# A two-helix minibinder against a rhododendron DRBM protein

The starting design was a 69-residue minibinder that laid two helices against a DRBM domain-containing protein from Rhododendron griersonianum.

Target sequence: MYIVFICTNSSKLCQLYKNRLQEYTKRLGLPSPVYQTTNEGFQHALRFRSTILVDGLSYTSIDTFLQRKTAEQYASRVALDELTRVVHGFSLSLIQDTIFCKSILNEYAVKMDLEMPTYTTIQPGGVLPVFVSNLLFNGATYTSELAKSKKEAEQLVARAVIQSIMGILSKYFLTNCSSIY

Starting design: SRARRRLRRLRLKAALLSLDFSIALQRLGAASSSDEADELRAEIRSIRRRLREVLNEIEELEERIRRRR

In silico complex, binder last:
Amino acid sequence: MYIVFICTNSSKLCQLYKNRLQEYTKRLGLPSPVYQTTNEGFQHALRFRSTILVDGLSYTSIDTFLQRKTAEQYASRVALDELTRVVHGFSLSLIQDTIFCKSILNEYAVKMDLEMPTYTTIQPGGVLPVFVSNLLFNGATYTSELAKSKKEAEQLVARAVIQSIMGILSKYFLTNCSSIY
Amino acid sequence: SRARRRLRRLRLKAALLSLDFSIALQRLGAASSSDEADELRAEIRSIRRRLREVLNEIEELEERIRRRR
């Protein structure tokens, strides 16, 4: 998604993107970002576009700008958004269909050479169709929300484990780099 | 439909890659040597590249499905 900024104060806002991208590279032990900025307009009608090389990838500003600094800041925003997309573009929203959550966790356990998840489900309401599932995985125990069936309870607790794993990733990127909205 | 089944497979692949990325990042934070850290950084770059390709394919497929309506 592209957001067009109409701002006489863009230099203050845009300074954050270059700084945050620099901090991202420092945190991951990557070389500093390299900027290439060109005038795609004329000498009397400047239109700068910037391309950044970072983490072995190139990112280019969506629009052209009157100033080199502005083009570089917007290219930095594009790079930062894409580099943190792995945190956002996931998986938490993509696993809203709970029928895959157990399967995803099983495949993860296999790939990471971990013991398979172990589920224990109880019906605390007796005759009422209310279920709670406990899950033991990777040395930790998780408990589901209340569910209408045993199958749903197991999927919900599997989702909670996946969300917990992905929550650690979010903390690394969002907490240390101020969120851009 | 055939397009919807492919979309579900791509979304599953993206979820698994995201989990791989999360674990690699967690291990990088706990790395005890520069050699281990360098290997993990390379793994993270590989996972990120593959995940970007899958996400782009998902976006393209979602747009095609939307346009048929």

All structures and binding effects here were computed, not measured, and may be mistaken.

The binder's first helix covered a largely hydrophobic surface, with Leu12, Ala15 and Leu19 on target Ile104, and Phe21 and Leu25 on target Leu169 and Phe173. On its second helix, Leu51 and Leu55 rested on target Phe90, while Arg48 and Glu59 formed salt bridges with target Asp55 and Arg85, respectively. Each round mutated the incumbent, the best binder so far.

## The first helix

Round 1 combined L12Y and L16I, and the pair was predicted to bind better than the starting design. Leu12 had packed on target Ile104; tyrosine kept that contact, reached target Phe100 and hydrogen-bonded to target Glu107. Ile16 settled against target Ile104 and Glu107, which Leu16 had only grazed. A ring tipped with a hydroxyl plausibly suits this mixed surface, though neither mutation was tested alone. Both were carried forward.

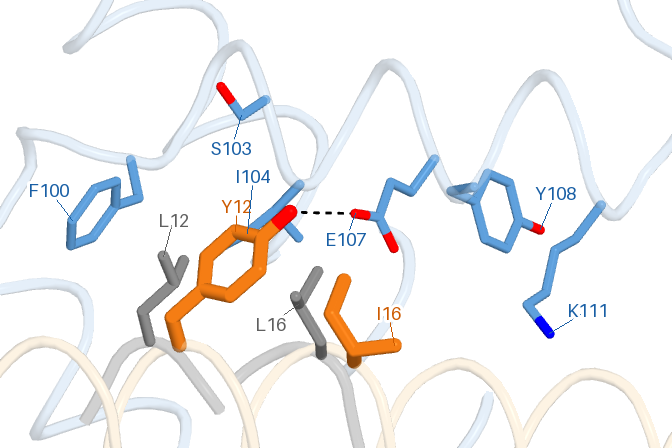
L12Y and L16I beside target Phe100, Ile104 and Glu107, with old side chains gray, new ones orange and target residues blue. In every panel, a dashed line is a polar contact in that particular model; the text goes by what most predictions agree on, which may be fewer bonds.

With L25Q in round 2, the binder was expected to hold the target about as before. Leu25 had rested on target Leu169 and Phe173, whereas glutamine lay against target Leu28. Other contacts shifted too, with binder Arg52 trading target Asp55 for Glu82 as its salt-bridge partner. Leucine stayed.

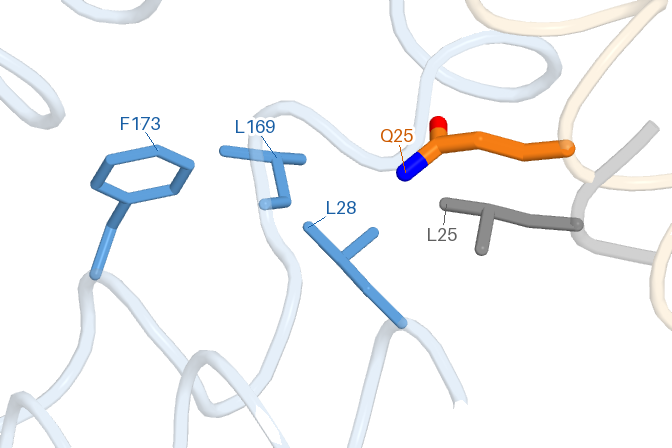
L25Q with target Leu28, Leu169 and Phe173.

Round 3 tried L19M, which was predicted to be affinity-neutral. Methionine packed on target Tyr108 just as leucine had, suggesting that either hydrophobic chain could cover the ring. It was not adopted.

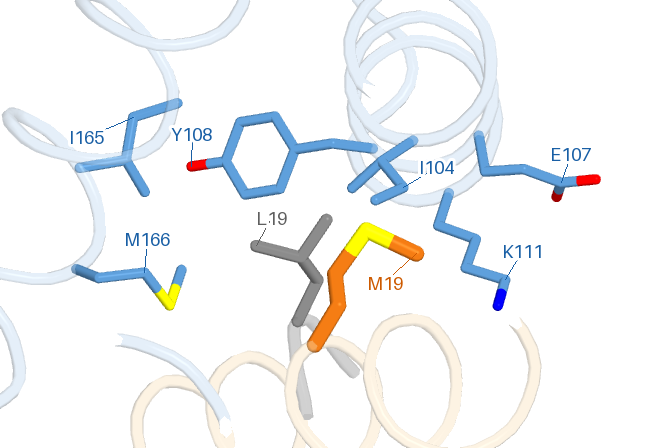
L19M near target Ile104, Tyr108 and Met166.

Relative to the incumbent, round 4's R11N, Y12A and L19K were predicted to bind far worse and were discarded. The variant could not be placed reliably, so its contacts were unknown. Arg11 had only brushed target Ser93, but Tyr12 had covered target Phe100 and Ile104, and Leu19 target Tyr108. Removing a ring while putting a charge into a hydrophobic contact was a plausible cause, though the effects could not be separated.

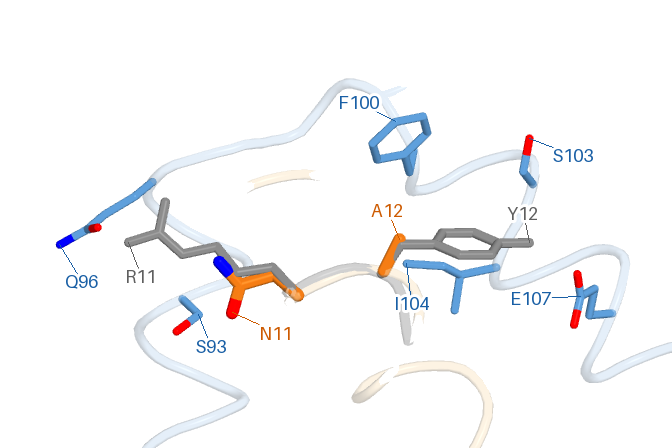
Y12A and R11N, laid onto the earlier design's pose, near target Ser93, Phe100, Ile104 and Glu107.

With R8N in round 5, modelled binding stayed about the same. In the incumbent, Arg8 only skimmed target Asp97, Ile99 and Phe100; asparagine packed on Phe100. This peripheral site apparently did not need a positive charge, but the mutation was not kept.

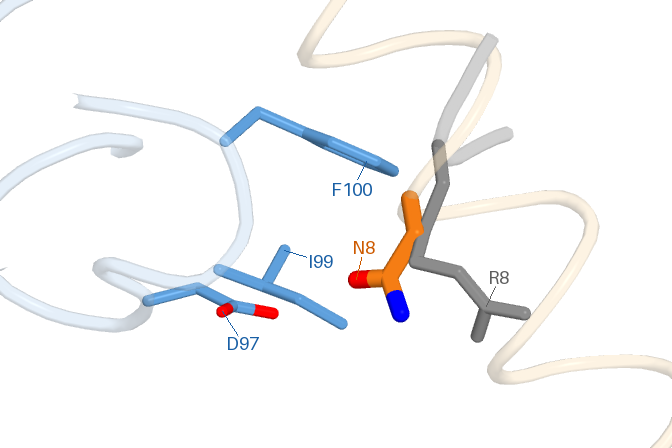
R8N beside target Asp97, Ile99 and Phe100.

R11H, in round 6, was classed as neutral for predicted affinity. Histidine turned a glancing contact with target Ser93 into packing and hydrogen bonding, and also bonded to target Gln96. Such bonds may do little more than replace those made with water. Arg11 remained.

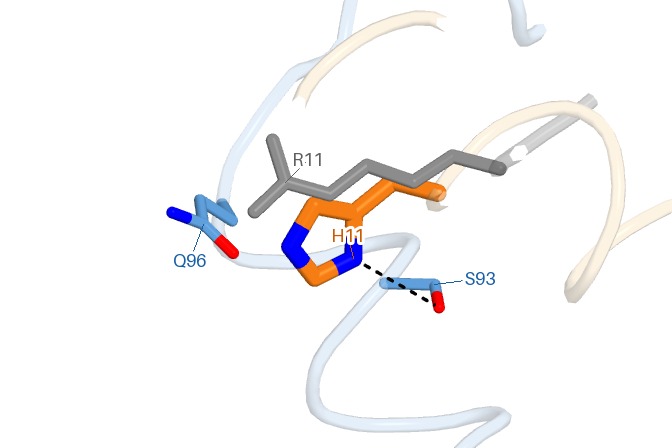
R11H with target Ser93 and Gln96.

Round 7's I16W was predicted to bind worse than the incumbent and was dropped. Isoleucine had fitted against target Ile104 and Glu107, while the tryptophan variant found no dependable binding position. The indole may have been too bulky to lie against that target helix.

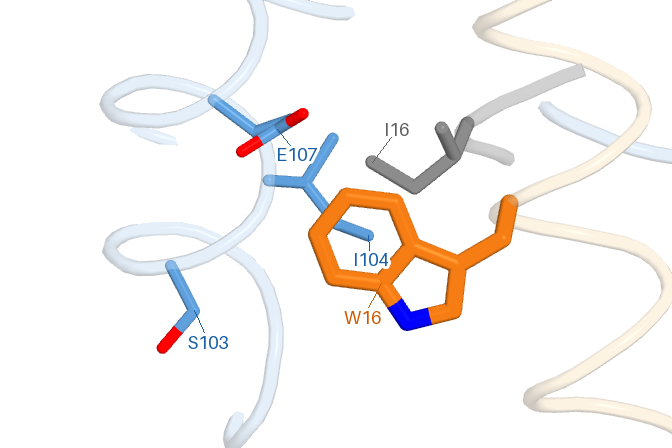
I16W facing target Ser103, Ile104 and Glu107.

With A15G in round 8, the binder was expected to bind much as before. Alanine's methyl group had packed on target Ile104, whereas glycine made only faint contact with that residue and target Phe90. Binder Tyr12 also lost its hydrogen bond to target Glu107, so neither contact appeared essential. Alanine was retained.

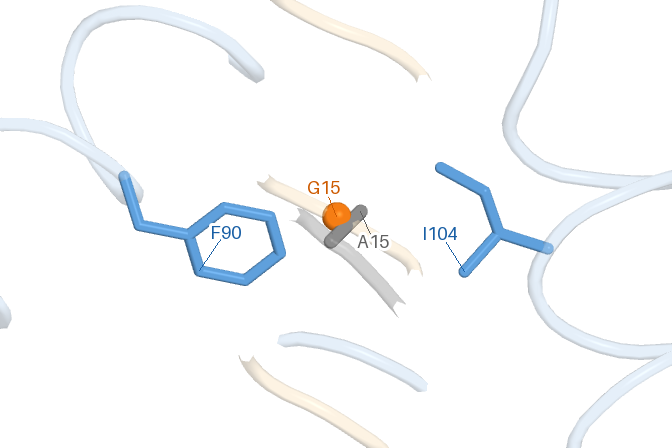
A15G near target Phe90 and Ile104.

Round 9 joined R9L, Y12K and I16L, a set computed to be affinity-neutral. Binder position 9 had no stable target contact before or after, and Leu16 packed where isoleucine had. Lys12 gave up tyrosine's contacts with target Ile104 and Glu107, but still lay on target Phe100 and hydrogen-bonded to target Ser103. A long chain with a polar tip could apparently stand in for the ring in this combination. The incumbent stood.

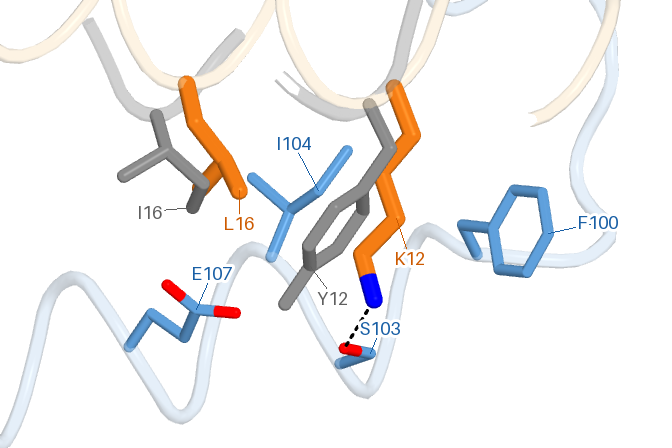
Y12K and I16L against target Phe100, Ser103, Ile104 and Glu107.

## The second helix

Compared with the incumbent, R41F and I44W in round 10 were predicted to bind worse and were set aside. Arg41 had lain on target Leu28 and Gly29, and Ile44 had just reached target Leu28. The variant's placement was too uncertain to assign contacts. The added rings may have crowded this helix end and loop, but neither could be blamed individually.

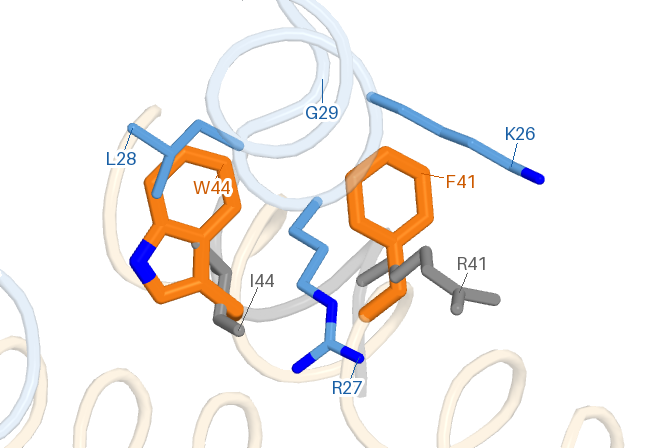
R41F and I44W beside target Arg27, Leu28 and Gly29.

With R48Q in round 11, modelled binding was essentially unchanged. Glutamine kept arginine's hydrogen bond to target Tyr24 and added one to the backbone of target Leu83, while losing the packing on target Leu28 and the salt bridge to target Asp55. The charge pair therefore looked dispensable, although the mutation was not carried forward.

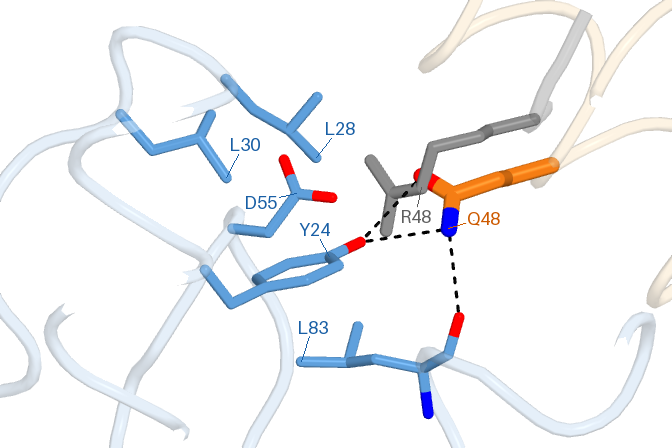
R48Q among target Tyr24, Leu28, Asp55 and Leu83.

Round 12 tested R48F, which was predicted to be affinity-enhancing. Phenylalanine gave up arginine's polar bonds and packed on target Leu57, Leu83 and Val86. Since glutamine had also removed the charge without benefit, the gain probably came from covering these aliphatic side chains with a nonpolar ring. This variant became the incumbent.

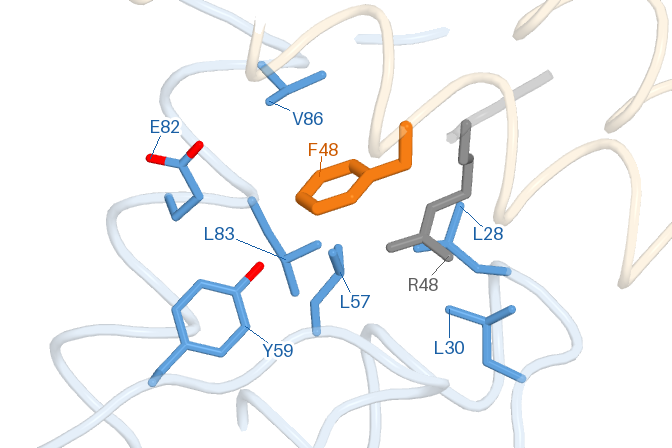
R48F among target Leu57, Leu83 and Val86.

## The ends and middle of the first helix

Relative to that incumbent, round 13's R8S, Q26M and G29Y were predicted to bind better, and all were kept. Ser8 lost a salt bridge to target Asp97 that Arg8 had made in the incumbent's latest model. Met26 packed on target Met112, which glutamine had scarcely reached, and Tyr29 lightly touched target Phe173, where glycine had made no lasting contact. Extra hydrophobic coverage was a reasonable explanation, but no mutation was isolated.

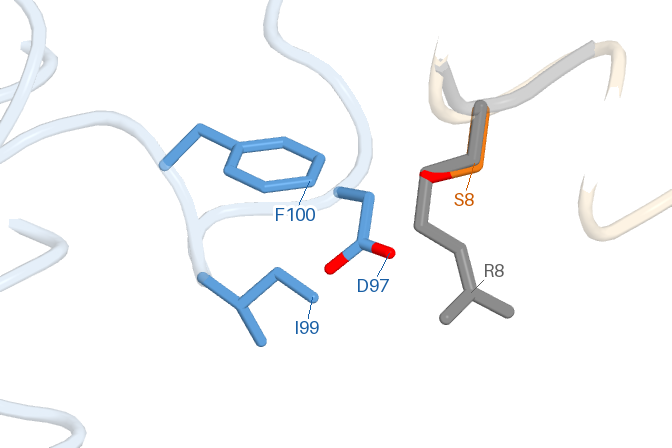
R8S near target Asp97, Ile99 and Phe100.

With S22G in round 14, the binder was expected to bind far more avidly, and it became the incumbent. Serine had packed on target Leu169, which glycine hardly touched, so the local contact did not explain the gain. Elsewhere, binder Ile44 and Phe48 gained packing on target Leu28, and Phe48 also reached target Val87. Removing the side chain may have let the helices seat better, despite glycine's usual cost to helix stability.

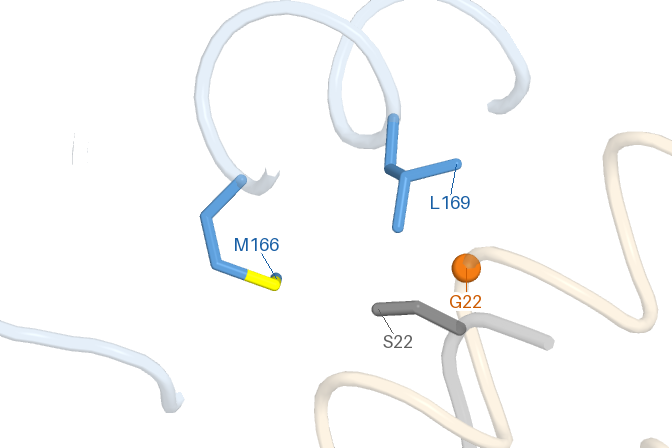
S22G opposite target Met166 and Leu169.

## Around target Phe173, Phe90 and Gly29

Round 15 paired L25Q with L51M, and the combination was predicted to be affinity-reducing. Gln25 kept leucine's contact with target Phe173, added target Tyr172, and hydrogen-bonded to target Asn176 and the backbone of target Arg27. Met51 extended leucine's packing on target Val86 to Val87 and Phe90. These richer contacts did not account for the decline. L25Q had been neutral on an earlier incumbent, but the changed background left the cause unresolved. Both leucines stayed.

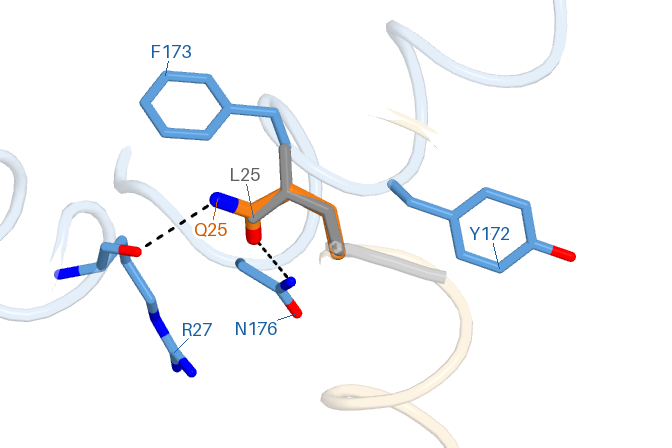
L25Q near target Arg27, Tyr172, Phe173 and Asn176.

Against the incumbent, S18Q in round 16 was predicted to bind worse and was rejected. Serine had packed on target Phe90; glutamine lost that contact and hydrogen-bonded to the backbone of target Gly89 instead. The longer polar chain probably fitted this close approach less well.

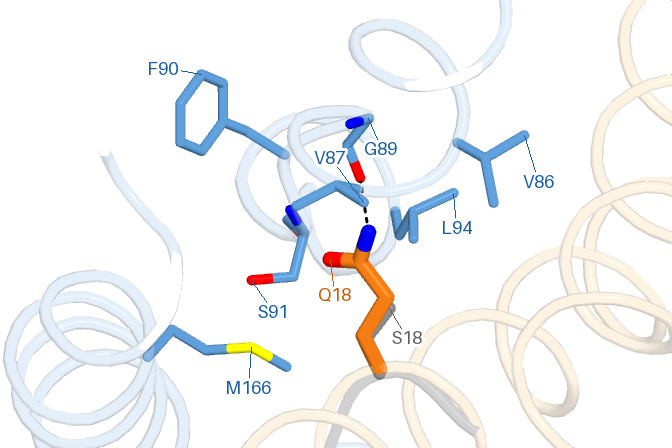
S18Q near target Val86, Gly89 and Phe90.

With R41L in round 17, expected binding remained about the same. Arginine had only grazed target Leu28 and Gly29 in this incumbent, while leucine packed on Gly29. A small loop contact apparently offered little, and Arg41 stayed.

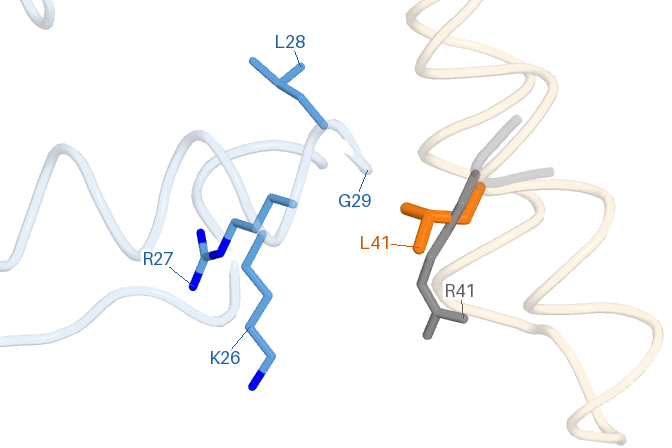
R41L beside target Leu28 and Gly29.

## The whole interface

The best design was the one from round 14, carrying R8S, L12Y, L16I, S22G, Q26M, G29Y and R48F. It was predicted to bind far better than the start, with a confidently modelled interface.

Final design: SRARRRLSRLRYKAAILSLDFGIALMRLYAASSSDEADELRAEIRSIFRRLREVLNEIEELEERIRRRR

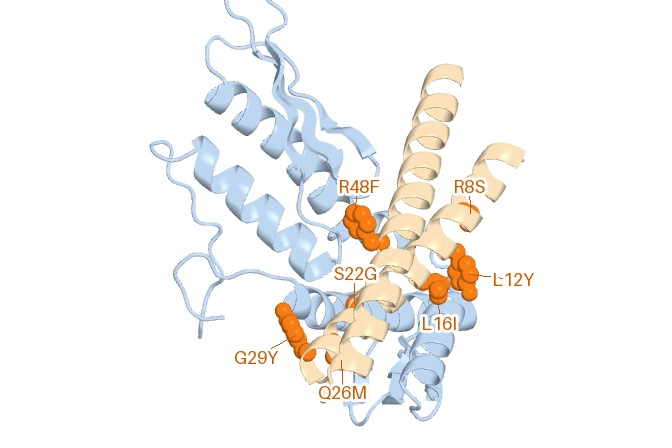
The final complex, with the target pale blue, the binder pale orange and side chains that differ from the start as orange spheres.

The predictions favored broad hydrophobic coverage with small residues at close approaches. The clearest single-mutation evidence supported glycine at binder position 22, opposite target Leu169, and phenylalanine at binder position 48, which finally sat among target Leu28, Leu30, Leu83, Val86 and Val87. Serine was preferred to glutamine at binder position 18, against target Phe90.

Along the first helix, the models favored a long or aromatic residue at position 12 over target Phe100, a medium aliphatic one at 16 on target Ile104, and leucine or methionine at 19 on target Tyr108. Binder Met26 and Tyr29 covered target Tyr172, with Met26 also on target Met112, though their support came only from a combined change. Salt bridges to target Asp55, Arg85 and Lys111 accompanied this packing, but new hydrogen bonds alone were a poor guide to improvement.

The predictions argued against tryptophan at binder position 16, large aromatics at 41 and 44 together, Gln25 paired with Met51, and the combination of Asn11, Ala12 and Lys19. The substitutions tried singly at binder positions 8, 11, 15 and 41 made little predicted difference.